# A nanobody against an AMP-binding enzyme domain

A phenylalanine, followed by a run of leucines, isoleucine and proline, marks one stretch of our target, the AMP-binding enzyme C-terminal domain-containing protein from Xenorhabdus bovienii.

Target: MYHHYEFLFSLELENILSNYPGILAAAVVAKPDLHWGEVPHAFIELEENSSVTEIELDNYMLSIIARYKRPKGYTFLILPRNTNGKIIKEQLRNIIMNSK

Starting nanobody: QVQLQESGGGLVQAGGSLRLSCAASGRISSLFTMGWFRQAPGKEREFVAAILLLNGATKYVDSVKGRFTISRDNSKNTVYLEMNSLKPEDTAVYYCGATELSRFRGYKASSWSYWGQGTQVTVSS

Predicted complex (target, then binder):
């Protein structure tokens, strides 16, 4: 069962992340967490010549948003898209569930 | 670990086509990104194309968009690079690379984990 907070925070986080130089696109989904129930997890696609790091992104996010809203983890990948170019978040949630 | 074997390189006239293959063996899984880099003499190994094995998502360097197509055959743990409308500037050694999801950090060769031996592509004018 997904937390309502995924819908409230994901667009804000995605917009902030996508504005960082070197990021092509970002998608944020809920990840199960033993302590908090669910935490935000960010999936990042980099531009071809980018070398943005997780530490770099975390520092950027700490400077802009409240600590409790920031993603607890980052995964860099080629984002899955449908034929209309929209990111397929279901596949991203499957990556989280299979990474155990 | 993971072993990569390229094939399909050769000599071709400008405007021609070539198909490279990269067979992966060992501890490969759908959570790998595989791709192609190329290295011309005196230059660094540069990104060409990549594919995430899990879902087939692809990325290309701008100079090959519309001319090159990367694809996968999961049943054979093999990725392909179909190269069309080849130009002399495409001449290089083409290397297959792979890196697992947890270590993927973009398209710089230095951040990728596994490499093949390379296959020469020469495009004559």
């Amino acid at each position: 069962m997904y937390h309502h907070y995924e819908f409230l925070f994901s667009l804000e986080l995605e917009n902030i992340l996508s504005n960082y130089p070197g990021i092509l696109a970002a998608a944020v989904v809920a990840k199960p967490d033993l302590h908090w129930g669910e935490v935000p997890h960010a999936f990042i696609e980099l531009e071809e010549n980018s070398s943005v790091t997780e530490i770099e992104l975390d520092n950027y996010m700490l400077s802009i948003i409240a600590r409790y809203k920031r993603p607890k983890g980052y995964t860099f990948l080629i984002l899955p898209r449908n034929t209309n170019g929209k990111i397929i978040k279901e596949q991203l949630r499957n990556i989280i569930m299979n990474s155990k | 670990q993971v072993q990569l074997q390229e094939s399909g390189g050769g000599l071709v006239q400008a405007g021609g086509s070539l198909r490279l293959s990269c067979a992966a063996s060992g501890r490969i899984s759908s959570l790998f990104t595989m791709g192609w880099f190329r290295q011309a003499p005196g230059k660094e190994r540069e990104f060409v194309a990549a594919i995430l094995l899990l879902n087939g998502a692809t990325k290309y360097v701008d100079s090959v968009k519309g001319r090159f197509t990367i694809s996968r055959d999961n049943s054979k743990n093999t990725v392909y690079l179909e190269m069309n409308s080849l130009k002399p500037e495409d001449t290089a050694v083409y290397y297959c690379g792979a890196t697992e999801l947890s270590r993927f950090r973009g398209y710089k060769a230095s951040s990728w984990s596994y490499w093949g031996q390379g296959t020469q592509v020469t495009v004559s004018s």

All structures and binding effects here are computed, and only experiments could confirm them. Residues are numbered sequentially along each chain, without an antibody numbering scheme. Each step makes swaps in the working design, the best nanobody so far, and is compared with it. The starting design has no reliable modelled pose.

## The CDR2 and CDR3 loops

What do F104→I and K108→L do in CDR3? Predicted binding is reduced. The swaps remove a ring and a positive charge, but neither version docks convincingly, so contacts cannot explain the difference. The starting sequence stays.

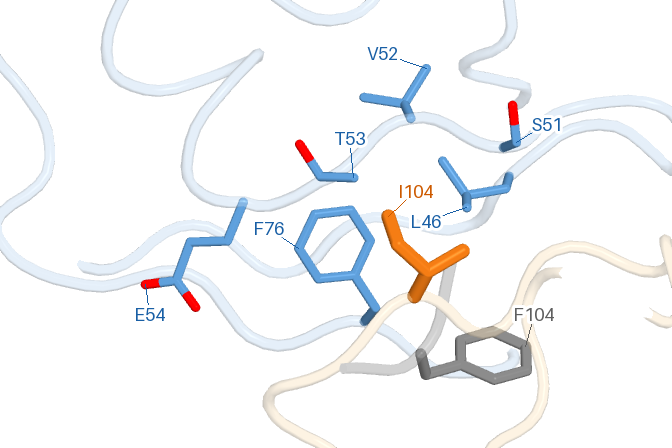
F104→I near target L46 and F76, with the old binder overlaid on the new pose, the old side chain gray, the new one orange and target residues blue. Each close-up shows one of several predicted models, with close polar atoms joined by dashes; the discussion ignores those that don't recur across predictions.

How does N55→F in CDR2 fare together with F104→Y? Computed binding goes up, and this becomes the working design. A pose emerges in which F55 rests on target P80, Q91 and I95, while Y104 lies against target F76 and L77. Both rings plausibly suit these largely nonpolar surfaces, though neither swap can take the credit alone.

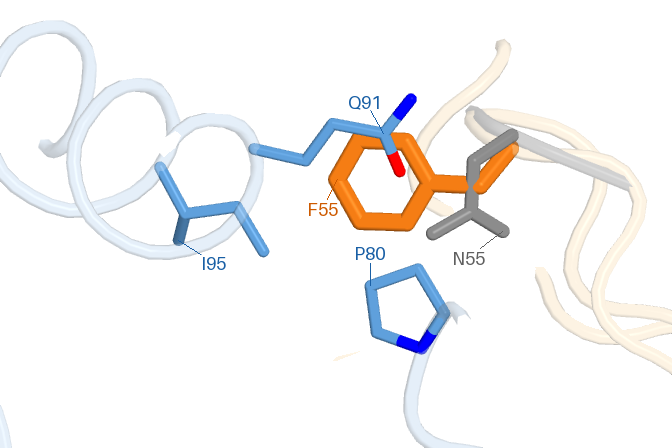
N55→F with target P80, Q91 and I95.

What follows from F55→Y and Y104→W? Predicted binding is essentially unchanged. Y55 keeps target Q91 and I95 and hydrogen-bonds to the Q91 backbone, but loses P80. The larger W104 adds target I78 to F76 and L77. These rings seem acceptable together but bring no net gain, so F55 and Y104 stay.

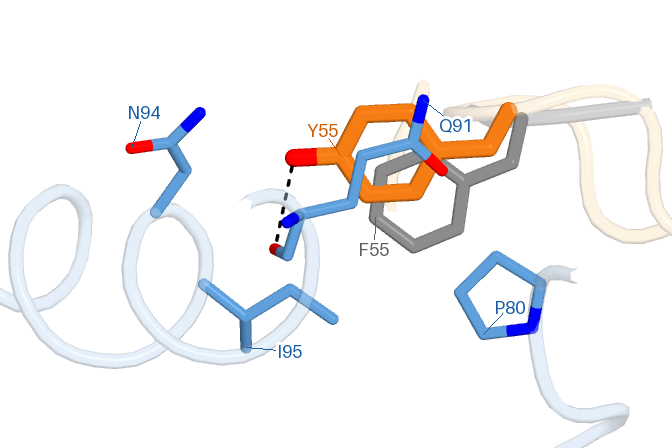
F55→Y with target P80, Q91 and I95.

## CDR3 and the target's strands

What happens with G106→R in CDR3? The modelled interaction gets much weaker. G106 only grazes target L46, and with arginine the pose becomes unreliable. The loop may lack room for a side chain here, or need a backbone shape that glycine allows.

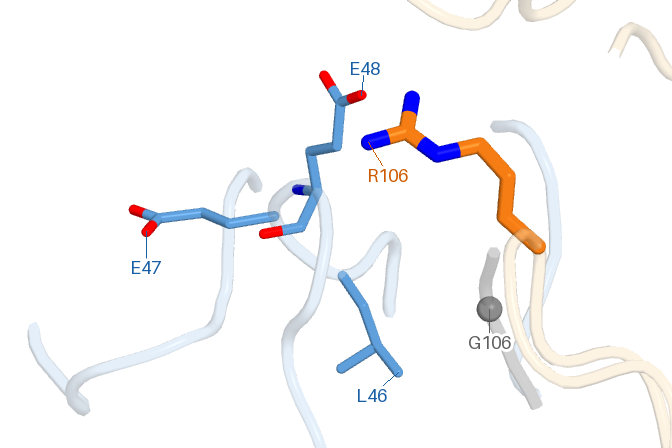
G106→R near target L46, E47 and E48.

And L101→Y, in the same loop? This swap is predicted to weaken binding greatly. L101 nestles among target T75, L77 and I95, bridging strand, loop and helix, whereas Y101 yields no dependable pose. A longer, rigid ring probably fits that space poorly.

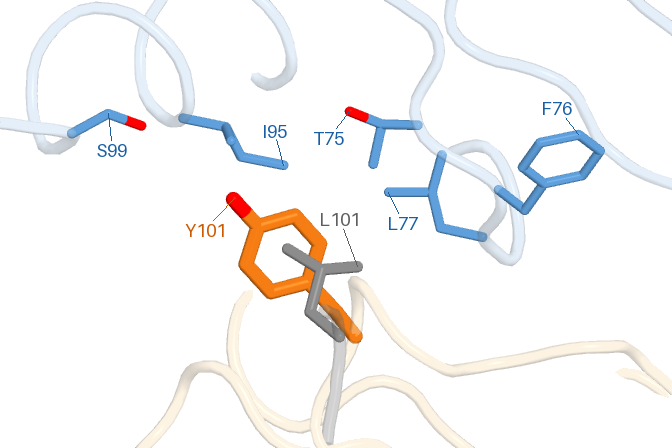
L101→Y near target T75, L77 and I95.

What about F55→L with Y104→L? Computed binding goes down sharply. The rings that covered target P80, Q91 and I95 on one side and F76 and L77 on the other are gone, as is any clear pose. Leucine is also hydrophobic, so size or flatness may matter at one or both positions.

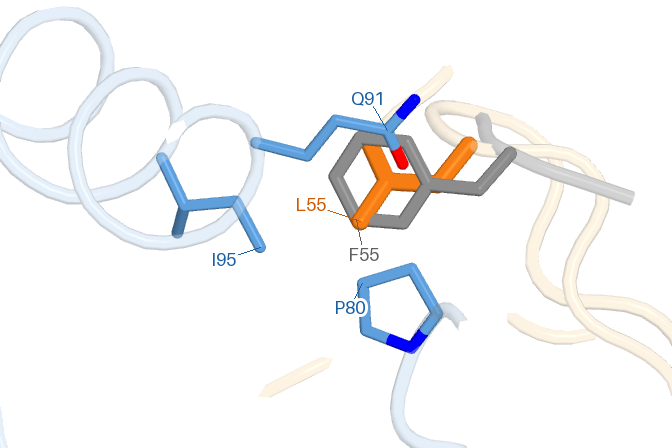
F55→L near target P80, Q91 and I95.

How do R105→T and G106→A affect CDR3? The nanobody is far less likely to bind, by the model, and no longer docks convincingly. Threonine may be too short to replace R105 against target F76. Alanine also adds a side chain beside target L46, where arginine fared poorly, so either swap could be responsible.

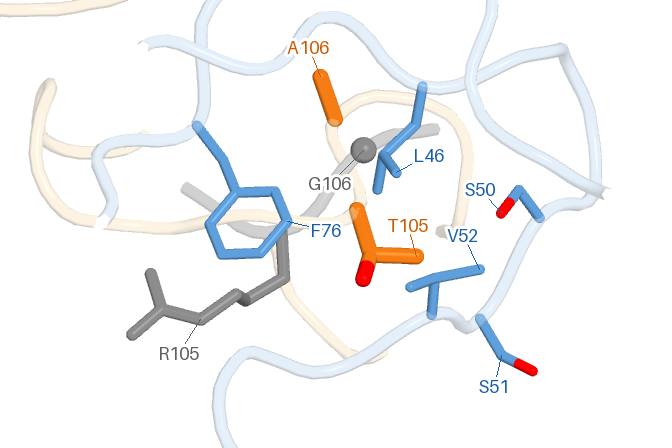
R105→T and G106→A near target L46 and F76, overlaid on the earlier pose.

What does Y107→V do further along CDR3? Predicted binding is improved, and the swap is kept. Y107 lay against target E47 and E48, while V107 touches only E48. Elsewhere, binder K59 gains a salt bridge to target E45. The smaller side chain may let the nanobody settle so that these charges meet.

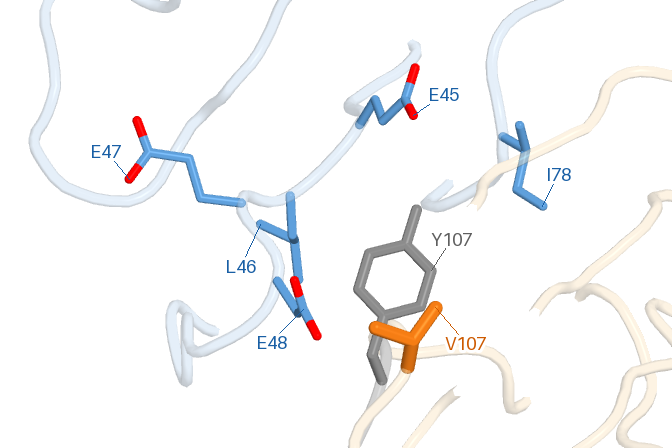
Y107→V with target E45, E47 and E48.

## CDR2 and target I78

What comes of A57→G in CDR2 with E100→R in CDR3? The modelled interaction gets far weaker, leaving no trustworthy pose. Glycine removes the methyl group that sat against target I78. E100 had no steady target contact, but reversing its charge could disturb the loop.

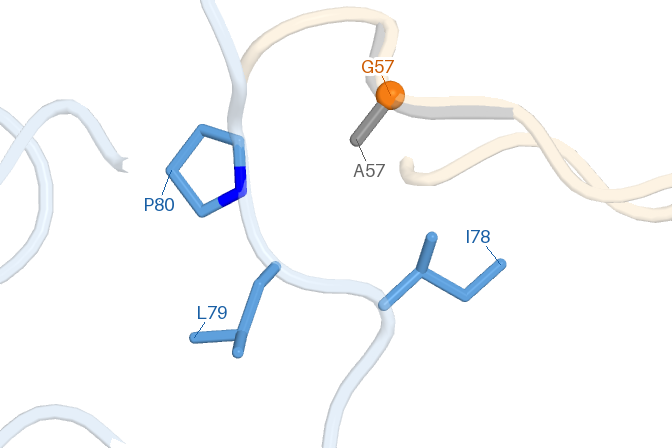
A57→G near target I78, L79 and P80, overlaid on the earlier pose.

How does T58→R in CDR2 fare with Y104→F? Predicted binding is greatly reduced, and the pose is uncertain. T58 only brushed target I78, and arginine brings bulk and charge there. F104 retains the ring that met target F76 and L77 but lacks the hydroxyl. The two effects cannot be separated.

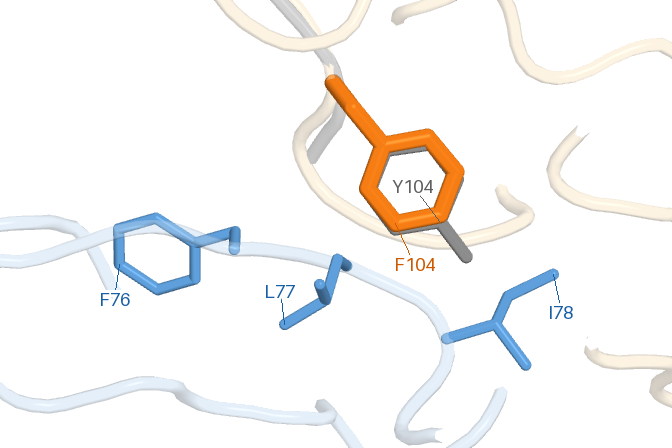
Y104→F near target F76, L77 and I78.

What about I51→Q in CDR2 with Y104→L? Computed binding drops steeply, with no clear docking. I51 scarcely reached target I78, so a polar replacement may mainly affect the nanobody's own packing. Leucine again removes the ring from target F76 and L77.

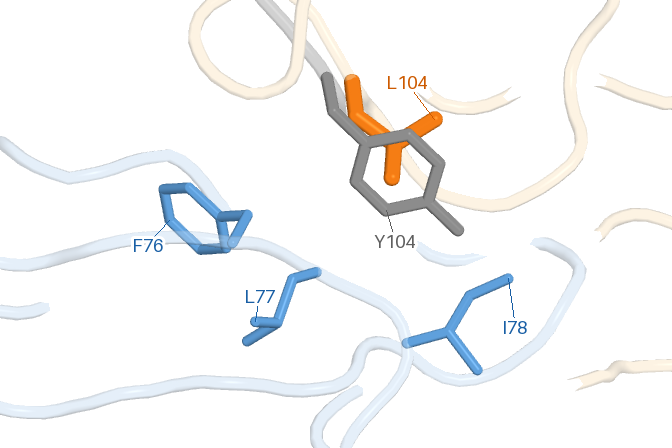
Y104→L near target F76, L77 and I78, overlaid on the earlier pose.

## The target helix and its surroundings

What do L54→Y and K59→V do in CDR2? They are predicted to weaken binding severely, and the pose is lost. Tyrosine may crowd target I95, where L54 rested. Valine cannot form K59's salt bridge to target E45 and has less reach toward I78.

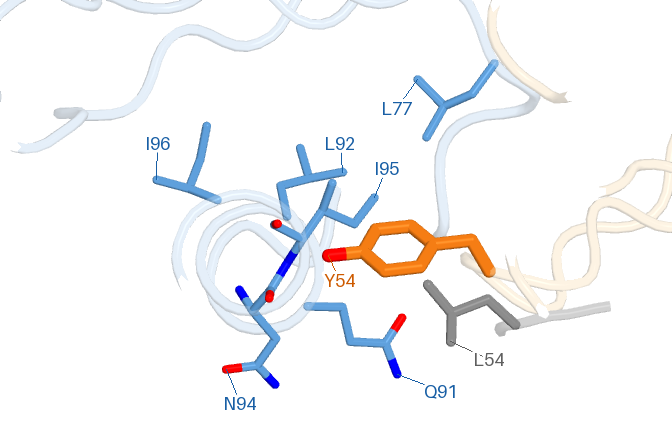
L54→Y near target Q91, L92 and I95, overlaid on the earlier pose.

What follows from F55→G with V107→M? The modelled interaction gets much weaker, and no stable placement emerges. Glycine leaves nothing to cover target P80, Q91 and I95, which seems the likelier cause. Methionine also puts a longer side chain where valine met target E48.

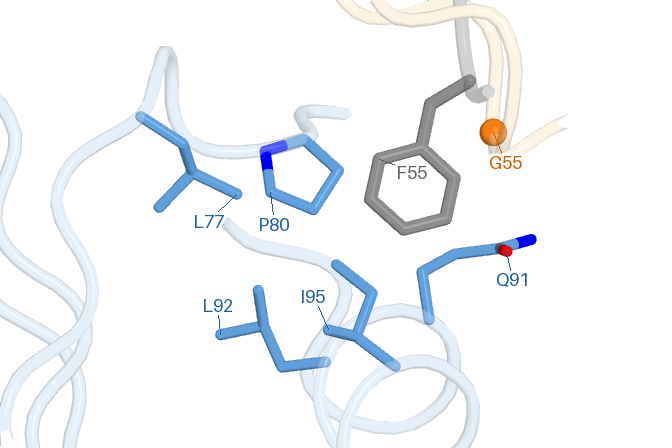
F55→G near target P80, Q91 and I95.

How about F55→L with L101→D? This variant is much less likely to bind, by the model, and has no credible pose. Both original side chains touched target I95. Besides the loss of the ring, aspartate brings a charge toward nonpolar L77 and I95, where burying it would probably be costly.

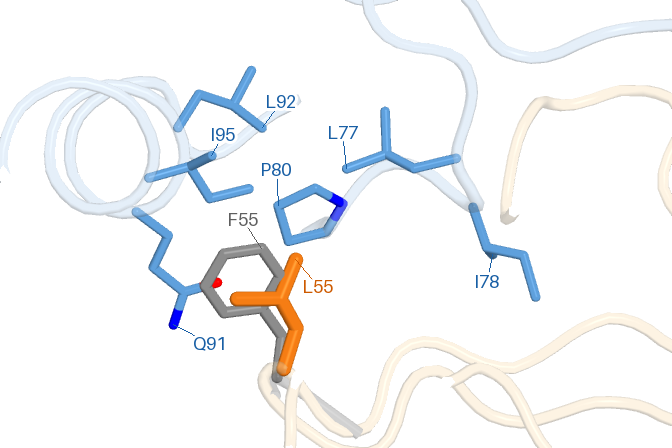
F55→L near target P80, Q91 and I95, overlaid on the earlier pose.

What happens with L54→I in CDR2 and S113→D in CDR3? Computed binding goes up, and both swaps join the working design. I54 loses the steady contact that L54 made with target I95, and position 113 has none before or after. The contacts do not explain the gain.

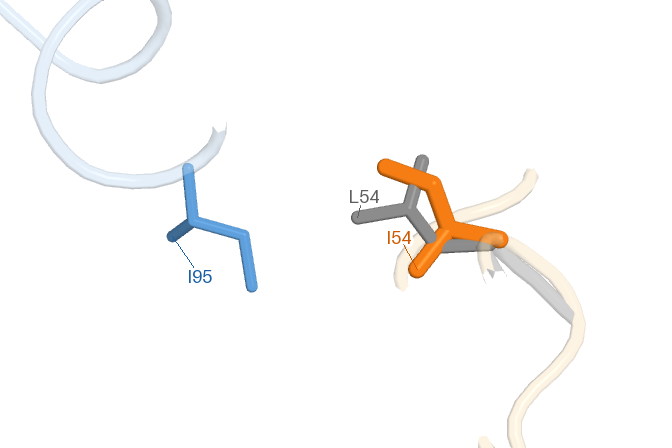
L54→I near target I95.

What do F55→N and Y104→G do? Predicted binding is sharply reduced, without a reliable pose. Small, polar asparagine replaces the ring on target P80, Q91 and I95, and glycine offers no side chain to F76 and L77. This fits a need for broad nonpolar contact at one or both spots.

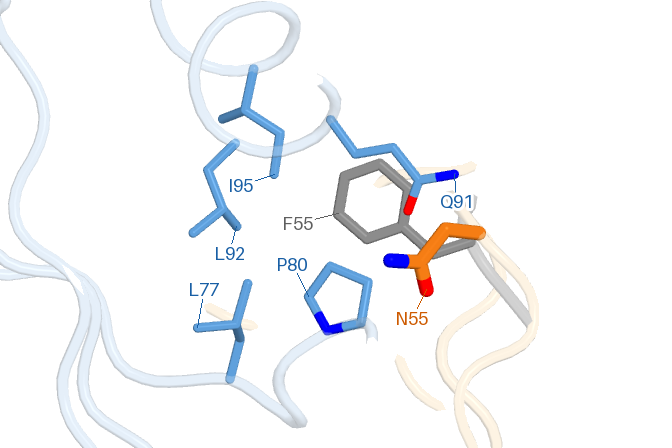
F55→N near target P80, Q91 and I95, overlaid on the earlier pose.

And A50→S in CDR2 with Y104→W? Computed binding goes far down, and the docking becomes uncertain. Tryptophan was tolerated on target F76 and L77 earlier, so suspicion falls on the hydroxyl added at position 50, where alanine lightly touched target I78. That earlier variant differed elsewhere, however, so the cause remains open.

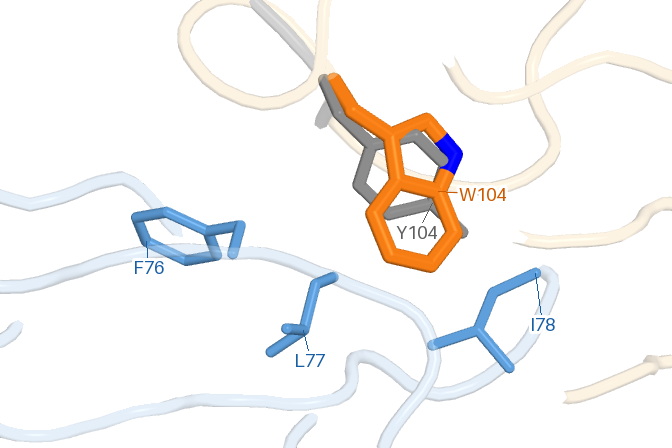
Y104→W near target F76, L77 and I78, overlaid on the earlier pose.

## The whole interface

The best design carries L54→I, N55→F, F104→Y, Y107→V and S113→D. It is far more likely to bind than the start, by the model, though its interface is predicted with only moderate confidence.

Final nanobody: QVQLQESGGGLVQAGGSLRLSCAASGRISSLFTMGWFRQAPGKEREFVAAILLIFGATKYVDSVKGRFTISRDNSKNTVYLEMNSLKPEDTAVYYCGATELSRYRGVKASSWDYWGQGTQVTVSS

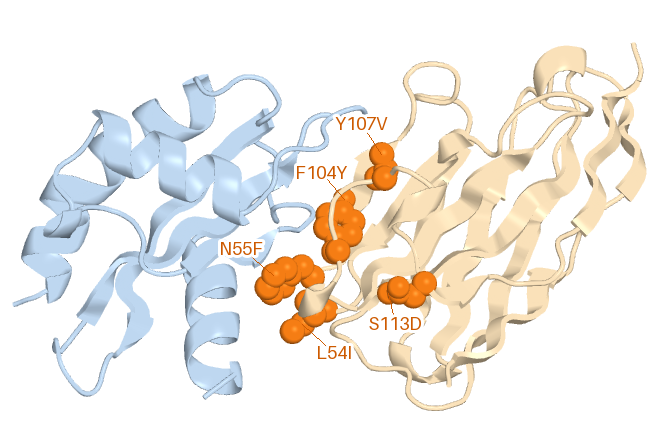
The final complex, with the target pale blue, the binder pale orange and side chains that differ from the start as orange spheres.

The predictions favor a nonpolar core built around target F76 to P80 and the helix residues Q91 and I95. It takes an aromatic ring at binder 55, another at 104, and a compact hydrophobic side chain at 101. Phenylalanine, tyrosine and leucine fill those roles here, although 55 and 104 were only ever changed alongside another position. Binder L52, A57 and R105 add contact with target L77, I78 and F76, respectively.

At the polar edge, the predictions favor keeping binder K59 opposite target E45, with valine rather than tyrosine at 107. Binder V107 and framework F47 lie against target E48, and binder K108 hydrogen-bonds to the backbone of target N49.

The clearest things to avoid, each tested alone, are tyrosine at binder 101 and arginine in place of G106. The paired swaps also argue, less directly, against removing the rings at 55 and 104, putting a charge at 101, or giving up K59.